Client: The target is thioredoxin from Harpellales, and the binder is a nanobody. Which surface of the target does it cover?

Target sequence: MSKLVAVNSVEEFHKVVNEGELVVVDFYAKWCGPCRLMMPKVEKFSKEFDTVKFIKVDVDENETIASSVGISAMPTFKFYKGGNIIDEVVGVNPGQLKTKIIEYMD

Starting nanobody: EVQLQESGGGLVQAGGSLRLSCAASGSTISLYQMGWYRQAPGKQREVVAVISSGGDTVYVDSVKGRFTISRDNAKNTVYLQMNSLKPEDTAVYYCNVEKLRPGGRDEWGKGTLVTVSS

A model of the two together, with the target as the first chain:
């Protein structure tokens, strides 16, 4: 089953990304065509890599989060470990996204 | 500023094929994510396919397996190969440099009309 969870508050976002294990954050907007097309791929990865936490953040509904992490392009996938951003993938790059998930999952 | 010109549309019977072209000028598109959209009469424009600067592709489910987006950076051109066309594919097709934020007028051209008869 999909483990891609929507996060809609600064408090919950901060809590999730500080849990210590790898968190992949999908920053998206509803109007974003590439984001919409990428979402099924991210959902599939969330099932495949079930030990990795996957969350999504709507940048229009969560402007404070988006501004604080510097989201200027979409989709942007941020990789968090121990509360720190350790990498990112920008745009429709599902191969690169998968490779980096594998790289960082341990 | 990128200028985009779509071509290749026409009237085709269901089951047929068309190849759309999107020629870019004014700037190279090699570093940009590019997309094809379509707009049926009375509907909002919807995304059909996106190709990254590195050549990765994603498609809306309704065209997966039938449409192929590709790019030729040397010709500064993006293509949409449309096979097994259905009447519901009837629309004006537009290409676009995928904007990272919503904004003013993108360089949407006039598009190219695809009509699929049953």
């Amino acid at each position: 089953m999909s483990k891609l969870v929507a996060v809609n508050s600064v408090e919950e976002f901060h809590k999730v990304v500080n849990e210590g294990e790898l968190v992949v954050v999908d920053f998206y907007a509803k109007w974003c065509g590439p984001c919409r097309l990428m979402m099924p791929k991210v959902e599939k990865f969330s099932k495949e890599f079930d030990t990795v936490k996957f969350i999504k953040v709507d940048v229009d509904e969560n402007e404070t989060i988006a501004s604080s992490v510097g989201i200027s392009a979409m989709p942007t996938f941020k990789f968090y470990k121990g509360g720190n951003i350790i990498d990112e993938v920008v745009g429709v790059n599902p191969g690169q996204l998968k490779t980096k998930i594998i790289e960082y999952m341990d | 500023e990128v200028q985009l010109q779509e071509s290749g549309g026409g009237l085709v019977q269901a089951g047929g094929s068309l190849r759309l072209s999107c020629a870019a000028s004014g700037s190279t598109i090699s570093l940009y994510q590019m997309g094809w959209y379509r707009q049926a009469p009375g509907k909002q424009r919807e995304v059909v396919a996106v190709i990254s600067s590195g050549g990765d592709t994603v498609y809306v489910d309704s065209v997966k397996g039938r449409f192929t987006i590709s790019r030729d950076n040397a010709k500064n051109t993006v293509y949409l190969q449309m096979n097994s066309l259905k009447p519901e594919d009837t629309a004006v097709y537009y290409c676009n440099v995928e904007k990272l934020r919503p904004g003013g007028r993108d360089e949407w051209g006039k598009g190219t009309l695809v009509t699929v008869s049953s």

Consultant: It covers a largely nonpolar surface. On the target, Gly33, Pro34 and Leu37 form the middle, with Val92, Asn93 and Pro94 on one side and Trp31, Ile71 and Ala73 on another. Trp31, Gly33 and Pro34 belong to the Trp-Cys-Gly-Pro-Cys active-site motif typical of thioredoxins. The binder's Val47, Val50 and Val58 sit against the middle, and its CDR3 loop reaches towards Trp31 and Ala73. Binder numbers simply count along the chain shown, not by an antibody scheme. Every structure and every binding effect discussed here is computed; none has been measured.

Client: Start with a double variant, V50D with L100W. In CDR2, the binder's Val50 packs against the target's Pro34, Leu37 and Val92; in CDR3, Leu100 packs against Ala73. Is the pair tolerated without loss of affinity?

Consultant: No, predicted affinity drops, so the starting design remains the running best. Trp100 gains many contacts, including Trp31, Val59, Glu63 and Met74, plus a hydrogen bond to Asp60. But Asp50 keeps only Pro34, and the whole pose shifts. A charged side chain probably suits the nonpolar spot under residue 50 poorly, though the pair can't be separated.

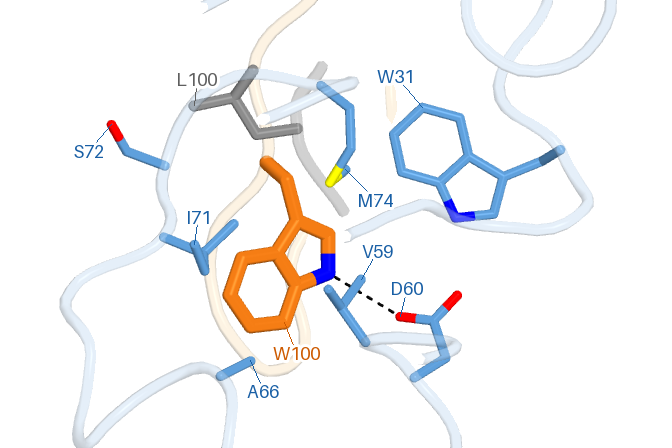
Close-up of L100W with the old binder laid onto the new pose: old side chain gray, new one orange, and target residues, including Trp31, Val59, Asp60 and Met74, blue. Only one of the repeated predictions is pictured each time, with dashes for its possible hydrogen bonds; only those that persist from model to model count as bonds in the text.

Client: Next, E98I. Glu98 is in CDR3 and rests against the target's Pro34. Can you tell me whether this replacement improves or worsens binding to the target?

Consultant: It worsens it, by a large margin in the predictions, and the running best is unchanged. The model no longer finds a placement it can trust, so there are no new contacts to interpret. Isoleucine removes a negative charge, but contact with Pro34 alone doesn't explain why that charge would matter.

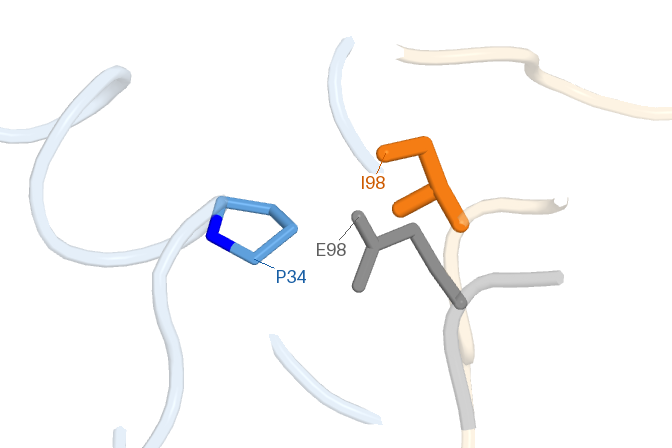
Close-up of E98I, with the target's Pro34 drawn.

Client: One position along in CDR3, Lys99 has no steady contact with the target. Is K99R an upgrade over the running best for binding?

Consultant: Yes, it's a predicted upgrade, and K99R is carried forward. The new contact is modest: Arg99 only grazes the target's Trp31. Arginine keeps the positive charge and offers a larger head group, which may suit the aromatic ring, but so light a touch explains the gain only in part.

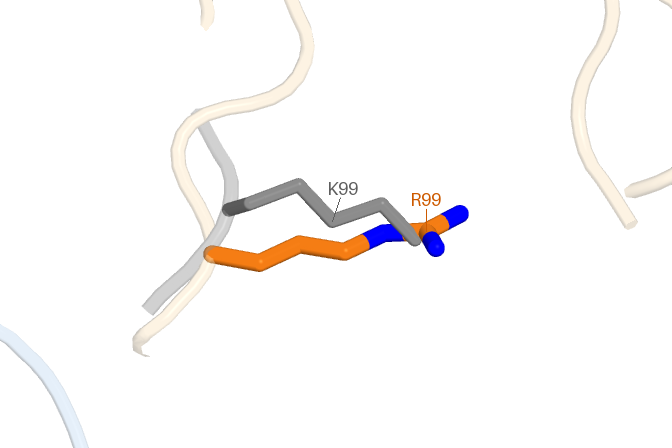
Close-up of K99R, where no target residue is close enough to be drawn.

Client: Now L100V together with R101G. In the running best, Leu100 packs against the target's Ile71, Ser72, Ala73 and Met74, while Arg101 lightly touches Trp31. Are both tolerated without loss of affinity?

Consultant: No, affinity is expected to fall, and the running best keeps Leu100 and Arg101. Val100 has only light contact with Ser72, Ala73 and Met74. Gly101 forms a backbone-to-backbone hydrogen bond with Ser72 that evidently doesn't compensate. Lost side-chain bulk is a plausible cause, but the two replacements can't be told apart.

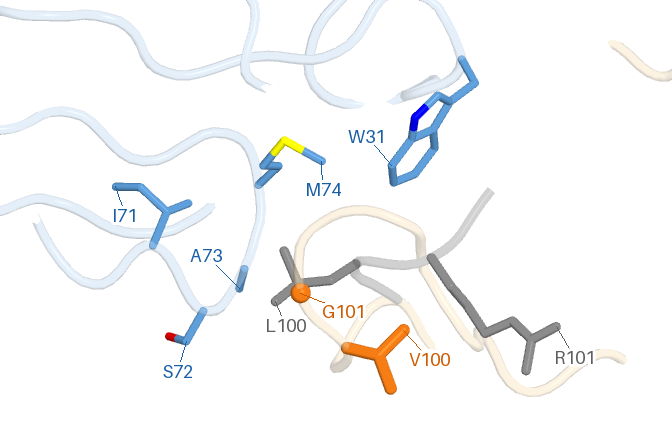
Close-up of L100V and R101G, with the target's Trp31, Ile71, Ser72, Ala73 and Met74 drawn.

Client: Back to CDR2 with V50M. Val50 still packs against Pro34, Leu37 and Val92. Does this replacement improve or worsen binding to the target?

Consultant: It is predicted to worsen it badly; Val50 stays. No dependable pose comes out for the variant. Methionine is also nonpolar, so polarity isn't the problem here. Its longer side chain may simply not fit where the compact valine does.

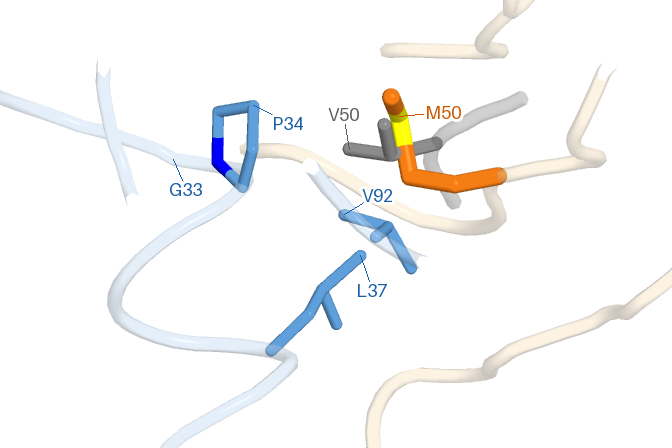
Close-up of V50M, with the target's Gly33, Pro34, Leu37 and Val92 drawn.

Client: Glu98 again, still resting on Pro34, this time with its charge reversed. Is E98R an upgrade over the running best?

Consultant: No, it's a steep downgrade by prediction, and Glu98 is kept. Once more the model can't place the variant reliably. Reversing the charge and lengthening the side chain are both candidate causes, and the contacts don't choose between them.

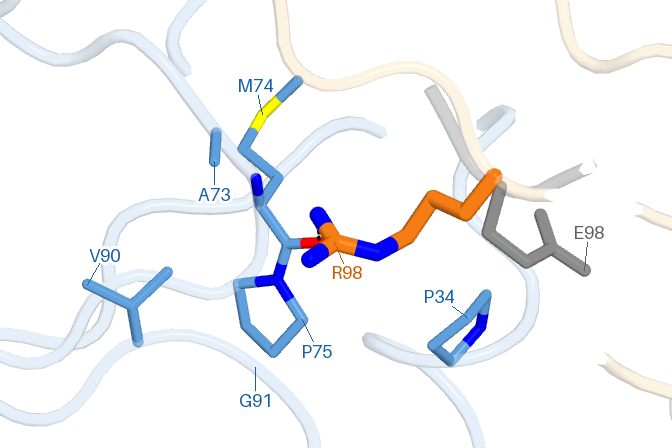
Close-up of E98R, with target residues including Pro34, Ala73, Met74 and Val90 drawn.

Client: Take D56F with R99L. Asp56, in CDR2, lightly touches the target's Val92 and Asn93; Arg99 lightly touches Trp31. Is this double variant tolerated without loss of affinity?

Consultant: No, much of the predicted affinity is lost, and neither replacement is kept. Phe56 gains firmer contact with Asn93 and Pro94, while Leu99 has no steady contact at all. The loss of the positive charge at 99 may weigh more than the added ring at 56, but this pair can't prove it.

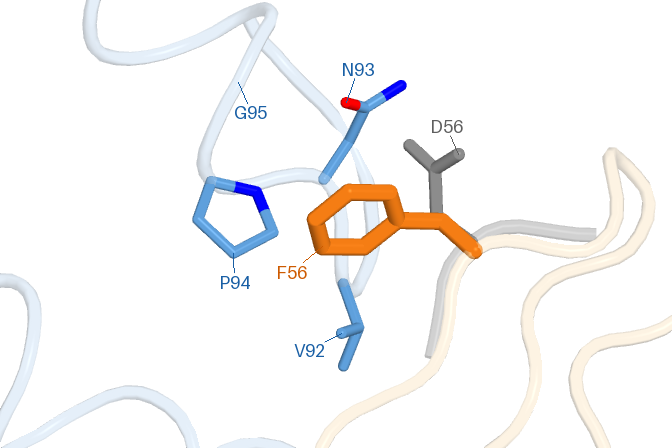
Close-up of D56F, with the target's Val92, Asn93, Pro94 and Gly95 drawn.

Client: And R99L with R101G? Both arginines lightly touch Trp31 in the running best. Does this pair improve or worsen binding to the target?

Consultant: The predictions say it worsens it, and strongly; both arginines remain. Leu99 again finds no steady partner, and Gly101 only brushes Ser72, Ala73 and Met74. Two positive charges disappear at once, a likely contributor, though either replacement could be the main culprit.

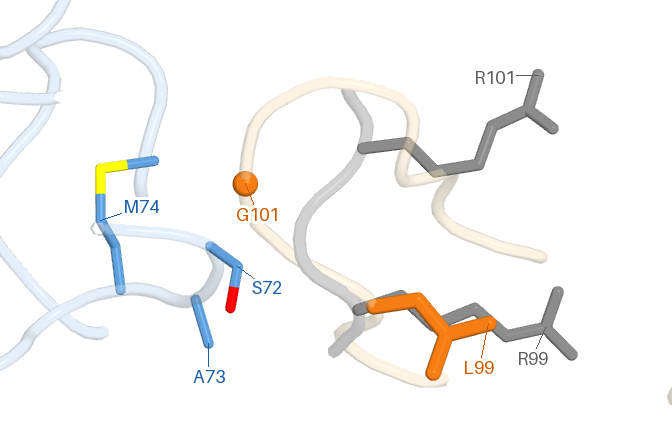
Close-up of R101G and R99L with the old binder laid onto the new pose, and the target's Ser72, Ala73 and Met74 drawn.

Client: Further along CDR3, Pro102 packs against the target's Trp31. Is P102V an upgrade over the running best?

Consultant: No, it's a modelled downgrade, and Pro102 stays for now. Val102 leaves Trp31 for Ile71, Ser72 and Met74, and adds a backbone-to-backbone hydrogen bond with Ser72. Elsewhere, the binder's Val58 loses its contact with Lys41. On count alone the new contacts look good, so they don't explain the loss.

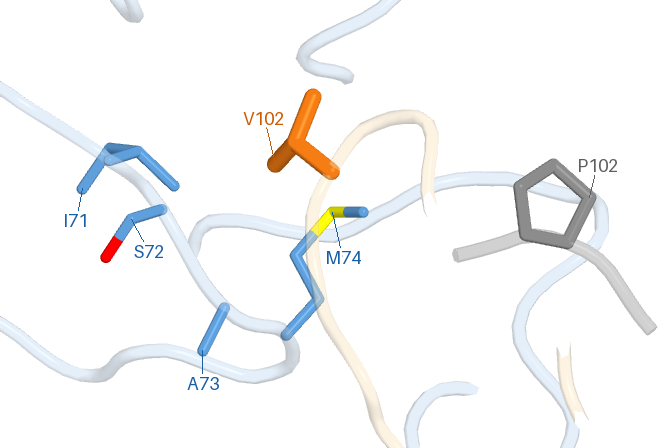
Close-up of P102V with the old binder laid onto the new pose, and the target's Ile71, Ser72, Ala73 and Met74 drawn.

Client: Next, D56Y with R101F. Asp56 has its light contact with Val92 and Asn93, and Arg101 its light contact with Trp31. Is the pair tolerated without loss of affinity?

Consultant: No, a loss of affinity is predicted, and the running best doesn't change. Tyr56 packs against Asn93 and Phe101 against Ser72, but Leu100 gives up Met74. The aromatic rings find polar neighbors, which may be a weak match; which replacement does the harm is unresolved.

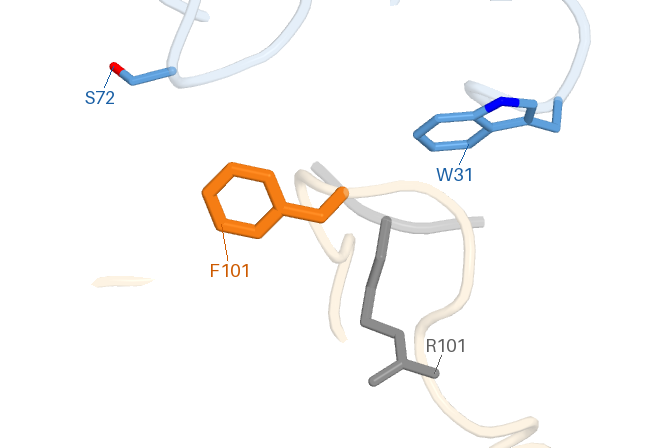
Close-up of R101F, with the target's Trp31 and Ser72 drawn.

Client: Consider V58S in CDR2. Val58 packs against the target's Leu37, Lys41, Val92 and Pro94. Does the replacement help binding to the target or hurt it?

Consultant: It hurts it, with a large predicted drop, so Val58 is retained. The model offers no trustworthy pose for the variant. Serine is smaller and polar, and probably can't replace valine's nonpolar contact with Leu37, Val92 and Pro94.

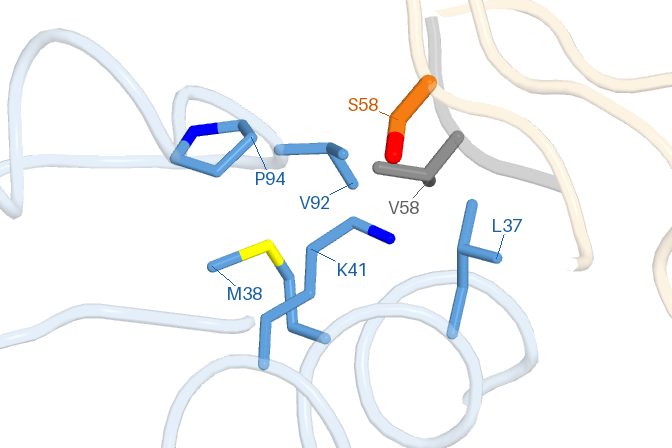
Close-up of V58S, with the target's Leu37, Met38, Lys41, Val92 and Pro94 drawn.

Client: Now D56N with L100T. Asp56 lightly touches Val92 and Asn93; Leu100 packs against Ile71, Ser72, Ala73 and Met74. Is this double variant an upgrade over the running best?

Consultant: Yes, it's an upgrade in the predictions, and both replacements are carried forward. Asn56 packs more firmly against the target's Asn93, while Thr100 touches Ser72, Ala73 and Met74 only lightly. The neutral, polar amide of Asn56 may suit Asn93 better than a charged group. Still, the gain belongs to the pair.

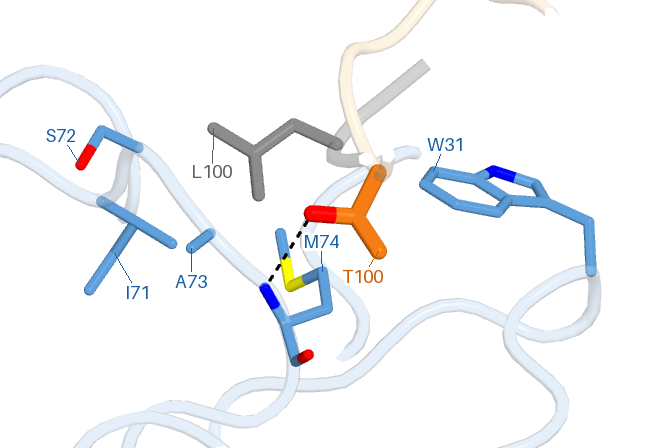
Close-up of L100T, with the target's Trp31, Ile71, Ser72, Ala73 and Met74 drawn.

Client: Then Q33M with P102R. In CDR1, the side chain of Gln33 hydrogen-bonds to the backbone of the target's Met74 and Val92; in CDR3, Pro102 lightly touches Trp31. Is the pair tolerated without loss of affinity?

Consultant: Yes, and predicted affinity even improves, so both become part of the running best. Met33 gives up the hydrogen bonds and packs against Pro34 and Val92, while Arg102 packs against Val59. A nonpolar side chain at 33 plausibly suits those nonpolar neighbors, but the two contributions aren't separated.

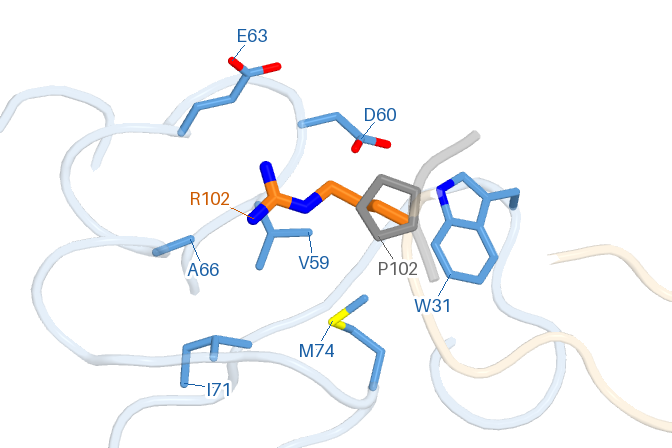
Close-up of P102R, with target residues including Trp31, Val59, Asp60, Glu63 and Met74 drawn.

Client: Try V50P with E98K. Val50 packs against Pro34, Leu37 and Val92, and Glu98 against Pro34. Does this pair improve or worsen binding to the target?

Consultant: It worsens it, with a severe computed loss; Val50 and Glu98 stay. The model can't settle on a pose. Proline changes the side chain's shape and lysine reverses a charge, so either could be responsible.

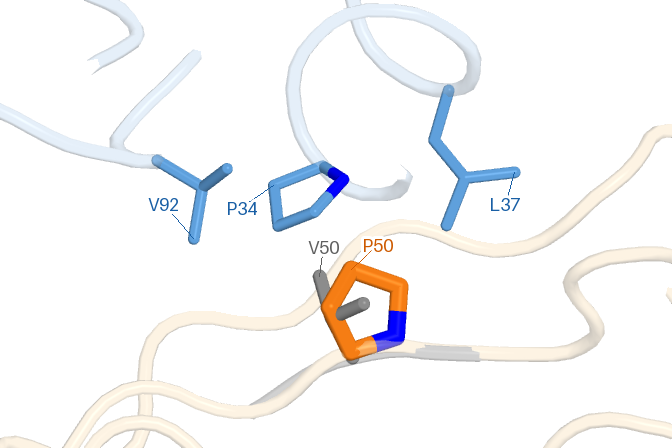
Close-up of V50P with the variant laid onto the earlier design's pose, and the target's Pro34, Leu37 and Val92 drawn.

Client: Arg99 now packs against Trp31 more firmly than when it was introduced. Is R99G an upgrade over the running best?

Consultant: No, it's a downgrade by prediction, and Arg99 is kept. Gly99 barely reaches Trp31. Arg102 moves from Val59 to Met74 and gains a backbone-to-backbone hydrogen bond with Ser72, without rescuing the variant. Since this is a single replacement, the loss can be laid on removing the arginine side chain, probably through its contact with Trp31.

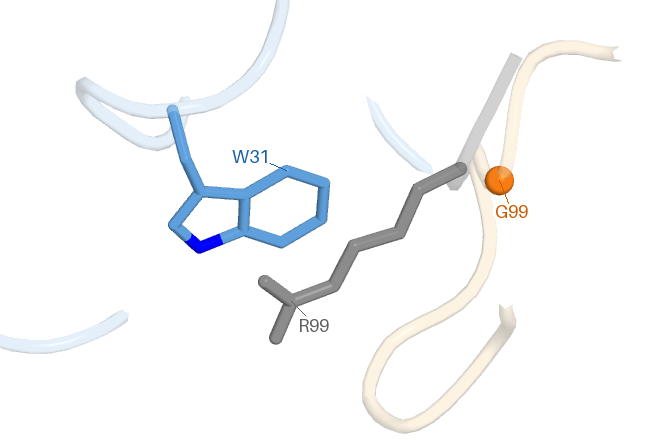
Close-up of R99G, with the target's Trp31 drawn.

Client: Val58 still packs against Leu37, Lys41, Val92 and Pro94. Is V58F tolerated without loss of affinity?

Consultant: No, the predicted loss is large, and Val58 stays. Phe58 keeps only Val92. Met33 and Val50 lose their contacts with Val92, and Asn56 loses Asn93. New contacts from Tyr37 to Gly33, and a hydrogen bond from the Arg102 side chain to the backbone of Ile71, don't make up for that. The ring is probably too bulky for this spot.

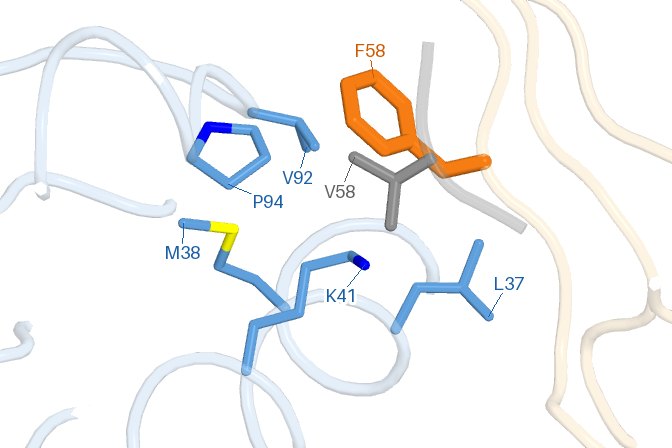
Close-up of V58F, with the target's Leu37, Met38, Lys41, Val92 and Pro94 drawn.

Client: What about E98D, which keeps the negative charge? Glu98 rests against Pro34. Does the replacement improve or worsen binding to the target?

Consultant: It worsens it, again by a large predicted margin, and Glu98 remains. Asp98 still packs against Pro34, and Tyr37 even gains contact with Gly33. The contacts therefore don't explain the loss. All that can be inferred is that charge alone isn't enough and that glutamate's extra length may matter.

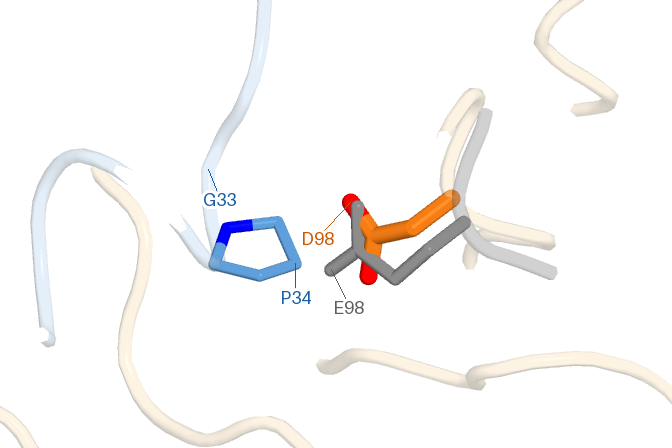
Close-up of E98D, with the target's Gly33 and Pro34 drawn.

Client: Thr100 shares a backbone-to-backbone hydrogen bond with the target's Met74. Is T100D an upgrade over the running best?

Consultant: No, the variant is a predicted downgrade, and Thr100 stays. Asp100 only grazes Trp31, Ser72 and Met74, and the Met74 hydrogen bond is gone. Arg101 gains hydrogen bonds to Ile71 and Ser72 and Tyr37 touches Gly33, but Arg102 loses Val59. The new negative charge has no positively charged partner among its contacts, a likely handicap.

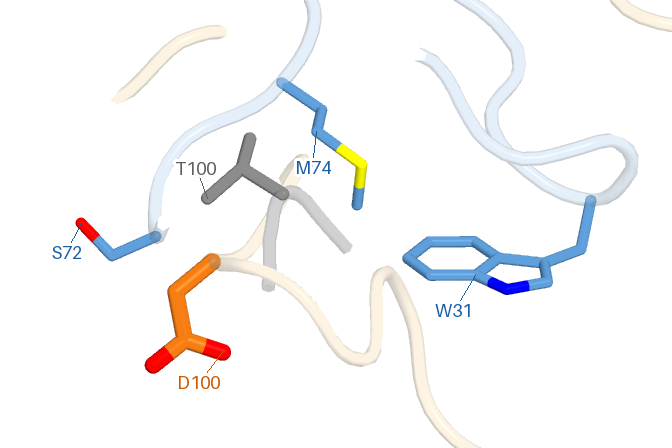
Close-up of T100D, with the target's Trp31, Ser72 and Met74 drawn.

Client: Finally for CDR2 and CDR3 together, Y59E with R99T. Tyr59 lightly touches the target's Leu37, and Arg99 packs against Trp31. Is this pair tolerated without loss of affinity?

Consultant: No, some affinity is lost in the predictions, and the running best stands. Thr99 still packs against Trp31, and Glu59 lightly touches Leu37 and Lys41. Asp61 even gains a salt bridge with Lys44. Losing the positive charge at 99 may outweigh these gains, but the effect of Y59E isn't isolated.

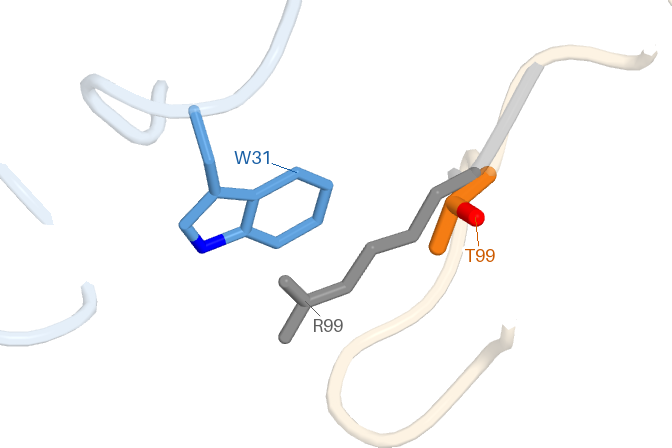
Close-up of R99T, with the target's Trp31 drawn.

Client: Which design comes out on top overall?

Consultant: The variant that brought in Q33M and P102R. It also carries K99R, D56N and L100T, and is predicted to bind far better than the starting design.

Final nanobody: EVQLQESGGGLVQAGGSLRLSCAASGSTISLYMMGWYRQAPGKQREVVAVISSGGNTVYVDSVKGRFTISRDNAKNTVYLQMNSLKPEDTAVYYCNVERTRRGGRDEWGKGTLVTVSS

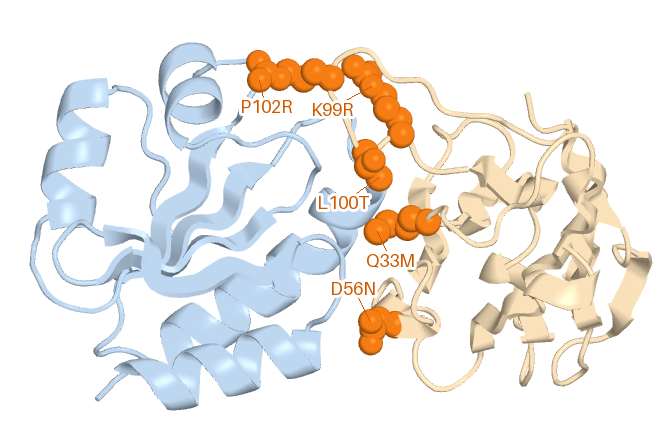
The whole final complex, with the target pale blue, the binder pale orange, and the side chains that differ from the start shown as orange spheres.

Client: So what does this target want from a binder?

Consultant: The predictions favor a compact nonpolar core. Valine at 50 and 58 suits the surface around Leu37 and Val92. At 58, both a small polar residue and a bulky ring cost a great deal; at 50, methionine alone does too, and aspartate and proline fail in pairs. Val47, never varied, adds contact with Gly33 and Leu37. Methionine at 33 fits beside Pro34 and Val92, though it was tested only alongside P102R.

Keep glutamate at 98. Isoleucine, arginine and aspartate each fare far worse alone, as does lysine in a pair, for reasons the contacts leave open.

Around Trp31, the predictions favor arginine at 99: it beats lysine and glycine in single replacements, while leucine and threonine lose in pairs. At 100, threonine is the best found, with a backbone link to Met74, and aspartate is best avoided. At 102, arginine beside Val59 is favored in a pair, while valine loses to proline. At 56, asparagine facing Asn93 looks better than an aromatic ring, but every test there was a pair. Position 101 was never isolated, so keeping its arginine is the cautious choice.

One blemish remains: the binder's Lys64 sits near the target's Lys41, and like charges repel. More broadly, added contacts are a poor guide by themselves, since several variants gain them and still lose predicted affinity.